Scientist: The target is the bacterial thiamine biosynthesis protein ThiS: MNNMNTAPQDTIQVNGHPVPLTEGLSVADAVADLTGRDITAAGRAADGRPLGIAVALDHAVVPRSRWSDTLLEANQTVEIVTAVQGG

The starting nanobody, numbered sequentially along its chain: QVKLEESGGGLVQAGRSLRLSCAASEHTSRHIIMGWFRQAPGKERESVAVILVSNDNASYADSVKGRFTISRDNAKKTLYLQMNSLKPEDTAVYYCAALKLTRPELDSWGQGTQVTVSS

Co-folded model of the target and the binder:
């Protein structure tokens, strides 16, 4: 298991894990990554089935309608919770 | 799980250039970031350059900005690192990685390629 330590690049914390910051990364991108599903501009799964996802940036809830136009910034904390994350 | 294989490392004089390649065994459409990382002897591994898979937007460590360029060729499933104006401090093992955001246990890492820059 490789440990990714803090590098000279800025990072964001995603569900407790640091990730290198990349411009243009949105909340919708993070949800797509977690769920493995394509996410529409309206914050819905492209397959039409419910997501059951809640997202907070720095302790503030991001409504689903804002996922695609909310960009992640350096030093933020992102928490993503799913109804199916029993796994 | 995608397998990553680095190539292109070697011994090179300071001031010269080198291009690293990273071949992926399959498309990385489920990974959101690809990147190059490096580890010098006795130091922690550090990020060098990363690229968003969805739009190829790139980000660089301050120490390499203006000298290194990350790019990829999706048709060939290959990630590149063009390293110009190399310095002895760039000496390291360079690793290719395909990263998830929320599930780091699903990250894929190559075995690394040695780059040695002589003065």
């Amino acid at each position: 298991m490789n440990n990714m330590n803090t590098a000279p690049q800025d990072t964001i914390q995603v569900n407790g894990h640091p990730v290198p910051l990349t411009e243009g990364l949105s909340v919708a991108d993070a949800v797509a990554d977690l769920t493995g599903r394509d996410i529409t501009a309206a914050g819905r799964a492209a397959d039409g089935r419910p997501l059951g996802i809640a997202v907070a940036l720095d302790h503030a809830v991001v409504p689903r309608s804002r996922w695609s136009d909310t960009l992640l910034e350096a030093n933020q904390t992102v928490e993503i919770v799913t109804a199916v994350q029993g796994g | 799980q995608v397998k990553l294989e680095e190539s292109g490392g070697g011994l090179v004089q300071a001031g010269r250039s080198l291009r690293l390649s990273c071949a992926a065994s399959e498309h990385t459409s489920r990974h959101i970031i690809m990147g190059w990382f490096r580890q010098a002897p006795g130091k922690e591994r550090e990020s060098v350059a990363v690229i968003l898979v969805s739009n190829d937007n790139a980000s660089y460590a301050d120490s390499v900005k203006g000298r290194f360029t990350i790019s990829r060729d999706n048709a060939k499933k290959t990630l590149y690192l063009q390293m110009n104006s190399l310095k002895p401090e760039d000496t390291a093992v360079y690793y290719c990685a395909a990263l998830k955001l929320t599930r780091p246990e699903l990250d894929s890492w190559g075995q690394g390629t040695q780059v040695t820059v002589s003065s």

Colleague: Nothing here is measured; every structure and effect on binding is a model's prediction.

Scientist: The first round pairs Ser59Gly in the binder's CDR2 with Pro104Glu in CDR3. Ser59 hydrogen-bonds to target Leu21's backbone, and Pro104 rests against target His17. Which way does binding go?

Colleague: Sharply downward, by prediction. The model finds no reliable placement. Losing a hydroxyl and a rigid ring may loosen both loops, but their effects can't be separated.

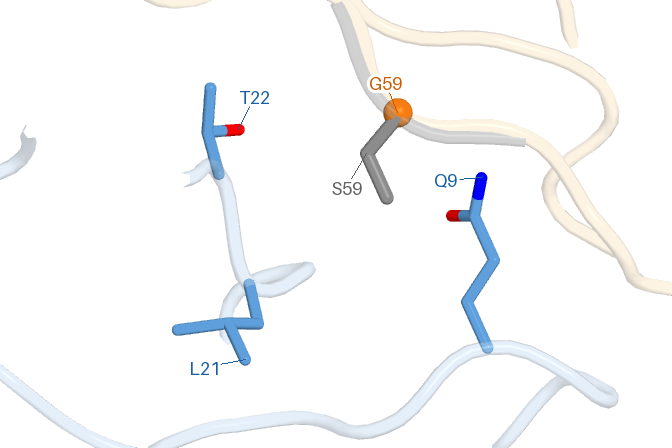
Ser59Gly overlaid on the earlier pose near target Leu21 and Thr22, with old side chains gray, new ones orange and target residues blue. Each close-up shows one of several predicted models, with close polar atoms joined by dashes; some don't hold up in repeat predictions, and the text doesn't count them.

Scientist: With Arg30Gln and Ile32Thr in CDR1, does the binder hold on differently? Arg30 forms a salt bridge with target Asp38, and Ile32 leans on target Asp33.

Colleague: Yes, it's predicted to hold on better, and becomes the incumbent. Gln30 only grazes Asp33, but Thr32 hydrogen-bonds to it. A hydroxyl probably suits that carboxylate better than a hydrocarbon does. Binder Ser59 now bonds to target Glu23's backbone.

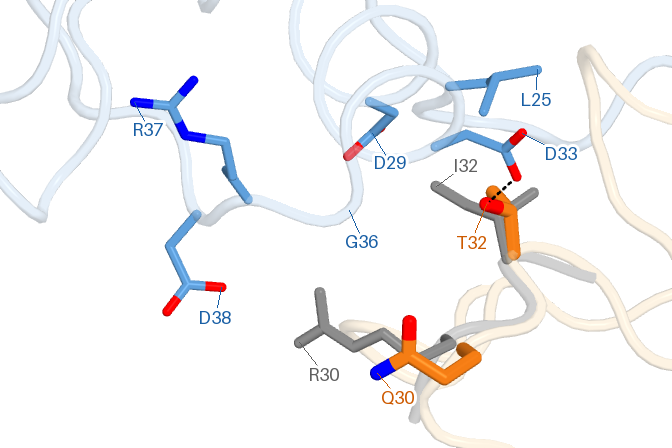
Arg30Gln and Ile32Thr near target Asp33 and Asp38.

Scientist: Next, Leu101Ile and Thr102Tyr in CDR3. Leu101 nestles among target Val19, Leu25, Ala30 and Asp33, Thr102 touches target Leu34, and both hydrogen-bond to Asp33. How does this compare with the incumbent?

Colleague: Predicted binding is far worse, with no convincing pose. Isoleucine's earlier branching may misfit that mostly hydrophobic patch, or tyrosine may be too bulky to replace threonine.

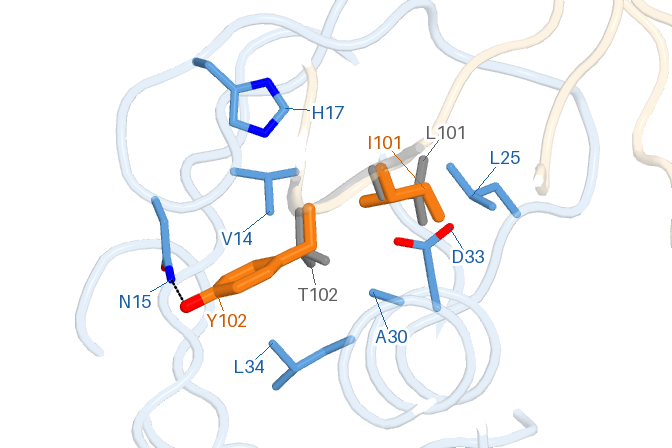
Leu101Ile and Thr102Tyr near target Leu25, Ala30, Asp33 and Leu34.

Scientist: True or false: Ile51Pro with Leu101Val costs binding. Ile51, in CDR2, just brushes target Thr22, while Leu101 fills that patch.

Colleague: True, the predicted loss is large, and the placement is uncertain. Valine may reach too little of the patch, and proline could distort the binder's backbone.

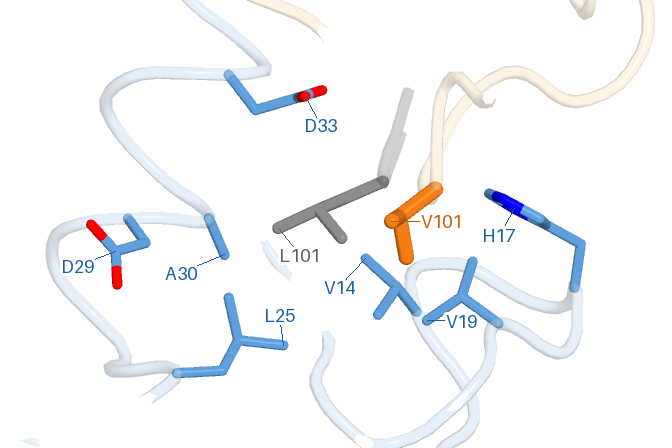
Leu101Val overlaid on the earlier pose near target Val19, Leu25 and Ala30.

Scientist: Do Ser59Tyr and Arg103Gln hurt? Ser59 has its bond to target Glu23, and Arg103, in CDR3, hardly reaches target Asp33.

Colleague: No, computed binding is essentially unchanged, so the incumbent stays. Tyr59 lies against target Leu21, Glu23 and Gly24, while Gln103 remains peripheral. The ring's packing may offset the lost hydrogen bond.

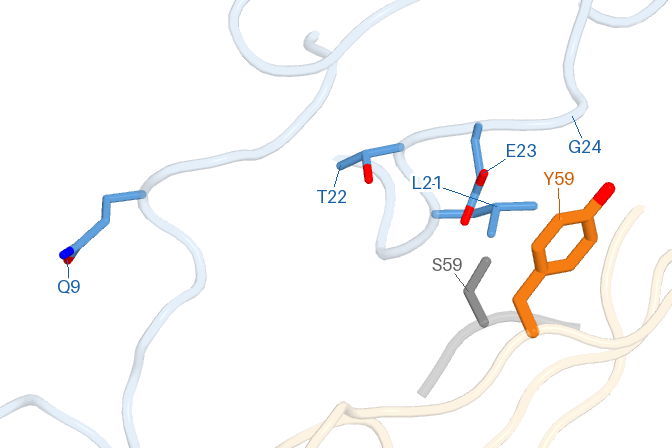
Ser59Tyr near target Leu21, Glu23 and Gly24.

Scientist: Any penalty from Leu52Ala in CDR2 with Leu101Arg? Both leucines contact target Leu25.

Colleague: Yes, a heavy predicted penalty, and no dependable pose. Shrinking one leucine and charging the other plausibly strips away the hydrophobic cover around Leu25.

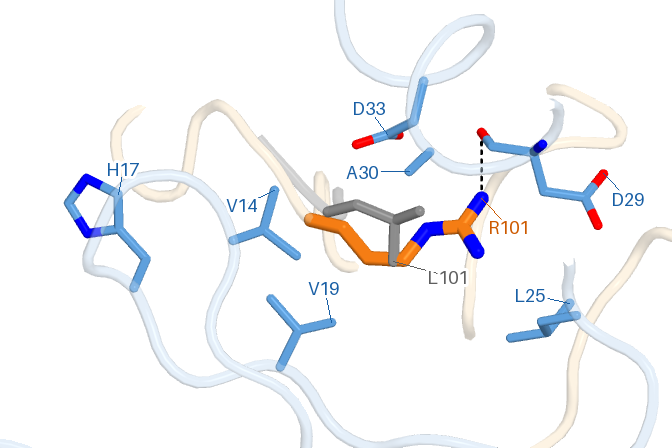
Leu101Arg near target Val19, Leu25 and Asp33.

Scientist: Which direction for Ser54Arg and Lys100Tyr? Ser54, in CDR2, skims target Asp29. Lys100, in CDR3, makes a salt bridge and a backbone contact with target Asp33.

Colleague: Upward: predicted binding improves, giving a new incumbent. Arg54 forms a salt bridge with Asp29 and hydrogen-bonds to target Gly24's backbone, while Tyr100 simply packs against Asp33. Binder Leu101 also gains target Asp29, and Thr102 bonds to target Leu34's backbone. Arginine's reach and charge may outweigh the lysine's lost bonds.

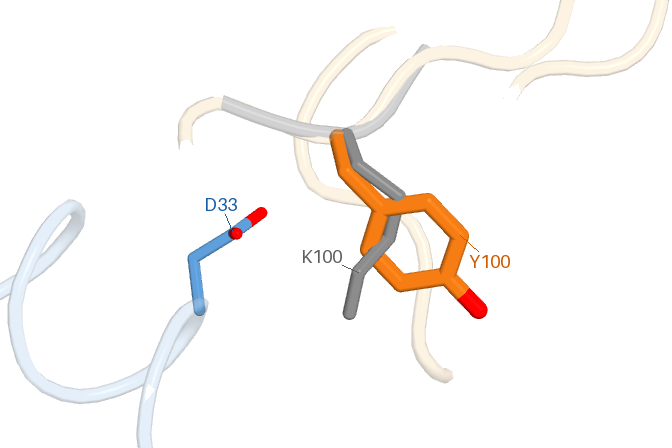
Lys100Tyr beside target Asp33.

Scientist: Do Asn57Ile in CDR2 and Arg103Gly change the hold? Asn57 hydrogen-bonds to target Glu23's backbone, and Arg103 now does the same with target Asp33.

Colleague: Yes, the modelled hold is much weaker. Ile57 touches Glu23 without bonding, Gly103 has no lasting contact, and the recent gains at binder Leu101 and Thr102 vanish. Glycine may leave CDR3 too flexible.

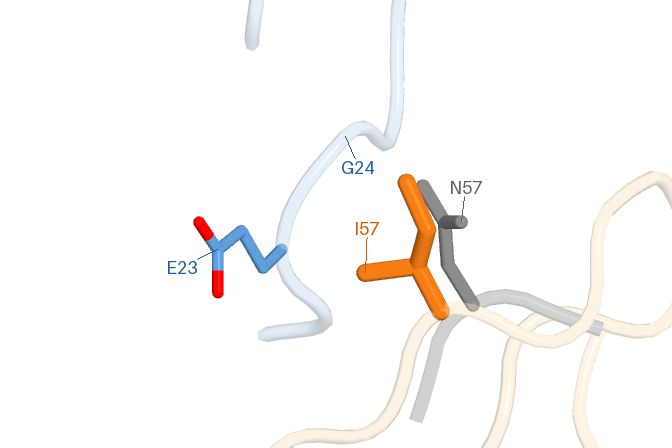
Asn57Ile near target Glu23 and Gly24.

Scientist: How does Ser59Arg with Arg103Gly compare, replacing those bonds to the backbones of target Glu23 and Asp33?

Colleague: It's predicted to bind worse than the incumbent, although Arg59 makes salt bridges with target Asp10 and Glu23. The same CDR3 contacts disappear, which casts suspicion on the shared Gly103.

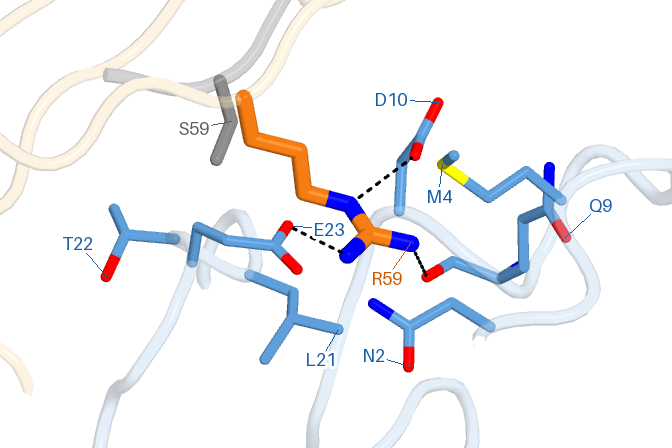
Ser59Arg near target Asp10 and Glu23.

Scientist: True or false: Thr32Arg with Ser59Asp costs binding. The old hydroxyls bond to target Asp33 and Glu23, respectively.

Colleague: True, and the expected cost is large. Arg32 bonds to target Ala32's backbone and only packs against Asp33. Asp59 keeps the backbone bond but puts negative charge near Glu23, which probably repels it. Binder Leu101 also loses target Val19.

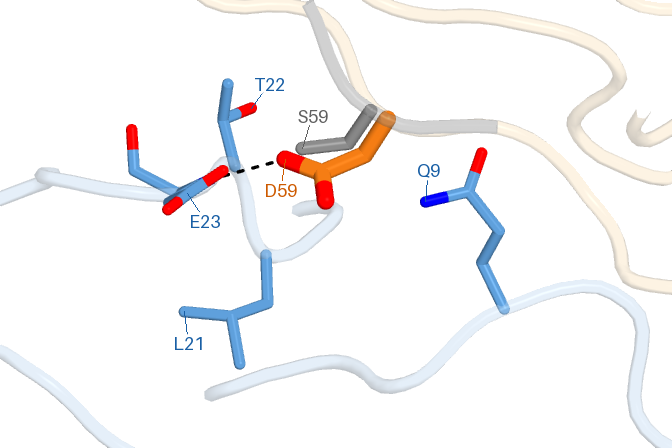
Ser59Asp near target Thr22 and Glu23.

Scientist: Do Thr32Lys and Tyr100His hurt? Thr32 bonds to target Asp33, and Tyr100 lies against it.

Colleague: Yes, they hurt predicted binding. His100 adds a hydrogen bond to Asp33, but Lys32 merely packs there and on target Ala32. Leu101 again loses Val19, so a long side chain at binder position 32 may disturb its seating.

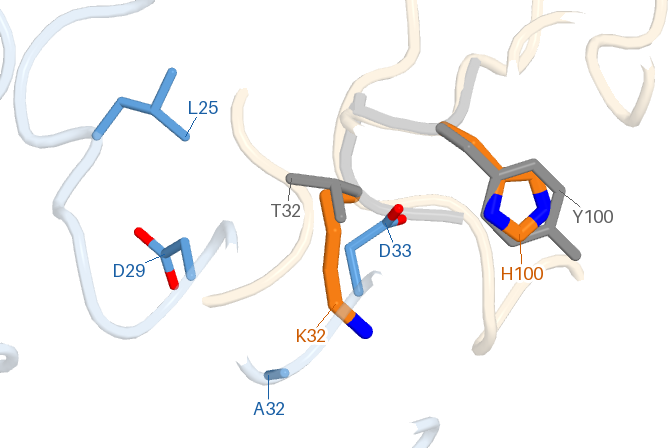
Thr32Lys and Tyr100His near target Ala32 and Asp33.

Scientist: Any penalty from Asn57Asp and Arg103Phe, whose old side chains bond to the backbones of target Glu23 and Asp33?

Colleague: Yes, the model predicts one. Asp57 scarcely touches the Glu23 loop, and Phe103 settles on target Leu34. Both hydrogen bonds go, and an acid is probably unwelcome near Glu23.

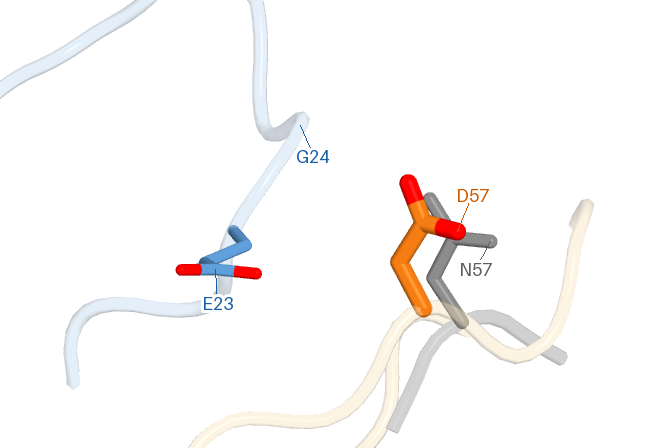
Asn57Asp near target Glu23 and Gly24.

Scientist: Which direction for Asn57Arg and Asp107Asn? Asn57 has that bond to target Glu23, and Asp107, in CDR3, has no stable target contact.

Colleague: Upward in the prediction, and this becomes the incumbent. Arg57 lies along target Glu23 and Gly24 and forms a salt bridge with Glu23. That looks the likelier cause, though Asn107, still out of contact, removes a negative charge that could matter against this acidic surface.

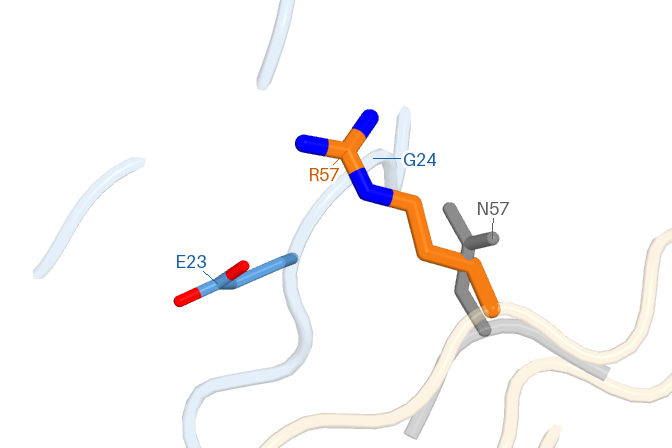
Asn57Arg near target Glu23 and Gly24.

Scientist: Do Thr32Tyr and Leu52Asn alter the hold? Thr32 bonds to target Asp33, and Leu52 covers target Leu25.

Colleague: Yes, the predicted hold weakens. The binder shifts, with Tyr32 reaching target Val19 and Leu25 and bonding to Pro20 and Thr22. Asn52 also bonds to Thr22. These new bonds apparently don't repay the lost arrangement.

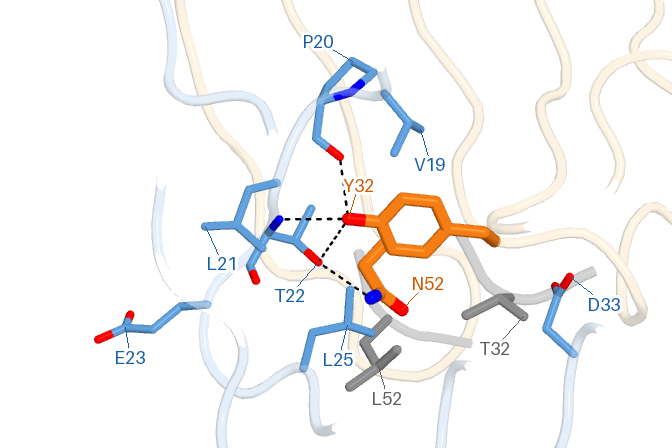
Thr32Tyr and Leu52Asn near target Val19, Pro20, Thr22 and Leu25.

Scientist: How do Leu52Phe and Ala58Pro in CDR2 compare? Leu52 sits on target Leu25, and Ala58 grazes target Glu23.

Colleague: Computed binding is far worse, with no trustworthy placement. The ring may crowd the site, or proline may bend the backbone between binder Arg57 and Ser59.

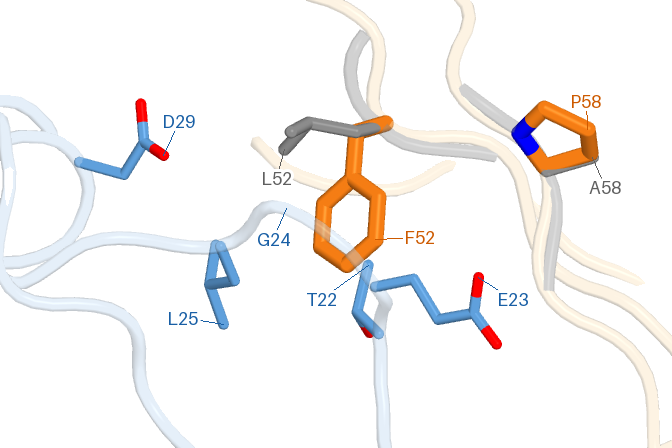
Leu52Phe and Ala58Pro overlaid on the earlier pose near target Glu23 and Leu25.

Scientist: True or false: Tyr100Phe with Leu101Gly costs binding. Tyr100 packs against target Asp33, and Leu101 occupies the hydrophobic patch.

Colleague: True, predicted binding falls steeply and no pose is convincing. Phenylalanine drops only a hydroxyl, so emptying the patch is the likelier cause.

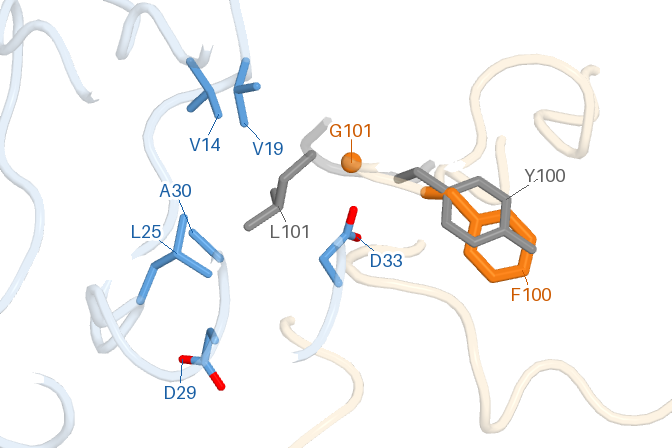
Leu101Gly and Tyr100Phe overlaid on the earlier pose near target Val19, Leu25 and Asp33.

Scientist: Do Leu101Lys and Thr102Ile hurt? Both old residues bond to target Asp33, beside Leu101's patch.

Colleague: Yes, severely in the model, which can't place the binder reliably. Lysine would bring charge into a greasy site, and isoleucine lacks threonine's hydroxyl.

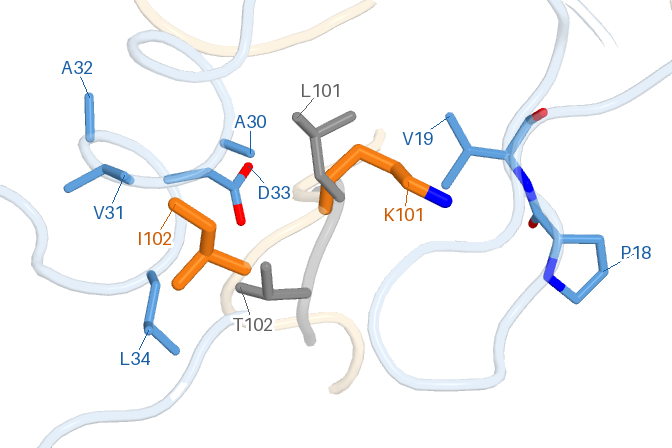
Leu101Lys and Thr102Ile near target Val19, Ala30, Asp33 and Leu34.

Scientist: Any penalty from Arg54Ser and Leu99Val? Arg54 engages target Asp29 and Gly24, and Leu99, in CDR3, touches target Pro20.

Colleague: Yes, a large predicted one. Val99 still touches Pro20, but Ser54 hardly reaches Asp29. The binder shifts, losing Thr32's bond to target Asp33 and framework Phe37's contact with Pro20. That fits Arg54 being an anchor, though the shorter valine may contribute.

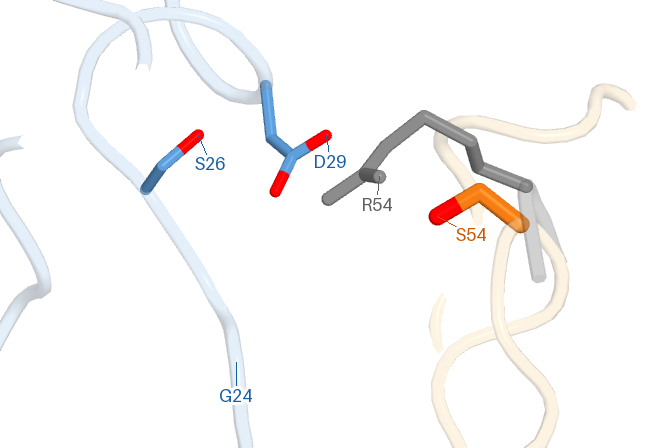
Arg54Ser near target Gly24 and Asp29.

Scientist: Which design comes out best?

Colleague: The incumbent, carrying Arg30Gln, Ile32Thr, Ser54Arg, Asn57Arg, Lys100Tyr and Asp107Asn. It's predicted to bind far better than the start, with a confidently modelled interface: QVKLEESGGGLVQAGRSLRLSCAASEHTSQHTIMGWFRQAPGKERESVAVILVRNDRASYADSVKGRFTISRDNAKKTLYLQMNSLKPEDTAVYYCAALYLTRPELNSWGQGTQVTVSS

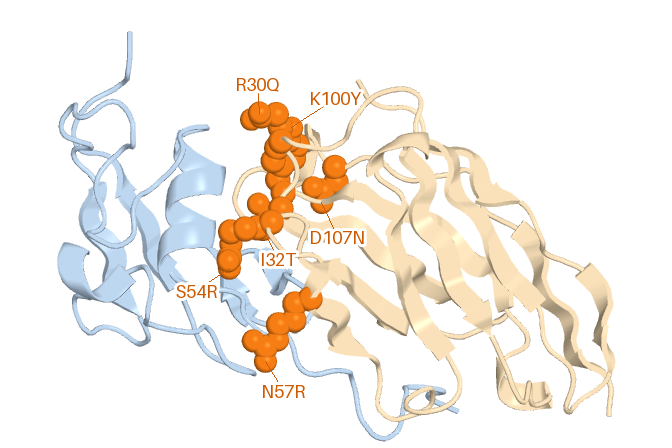
The final complex, with the target pale blue, the binder pale orange and changed side chains as orange spheres.

Scientist: So what does this target want?

Colleague: The predictions favor a hydrophobic center with polar partners around it, though paired swaps leave individual credit uncertain. Binder Leu101 fits against target Val19, Leu25 and Ala30, and every variant replacing it fares far worse. Leu52 covers target Leu25, while Phe37, Val50 and Leu99 meet target Pro20.

Around that center, the model prefers small hydroxyl side chains at binder positions 32 and 102 for target Asp33, with Tyr100 alongside, and arginines at 54 and 57 for target Asp29 and Glu23. Position 59 takes serine and appears to tolerate tyrosine.

The predictions argue against acids at 57 or 59, bulky residues at 32, glycine at 103 and prolines at 51 or 58. Extra salt bridges or hydrogen bonds don't seem to pay when the CDR3 contacts or the overall pose are disturbed.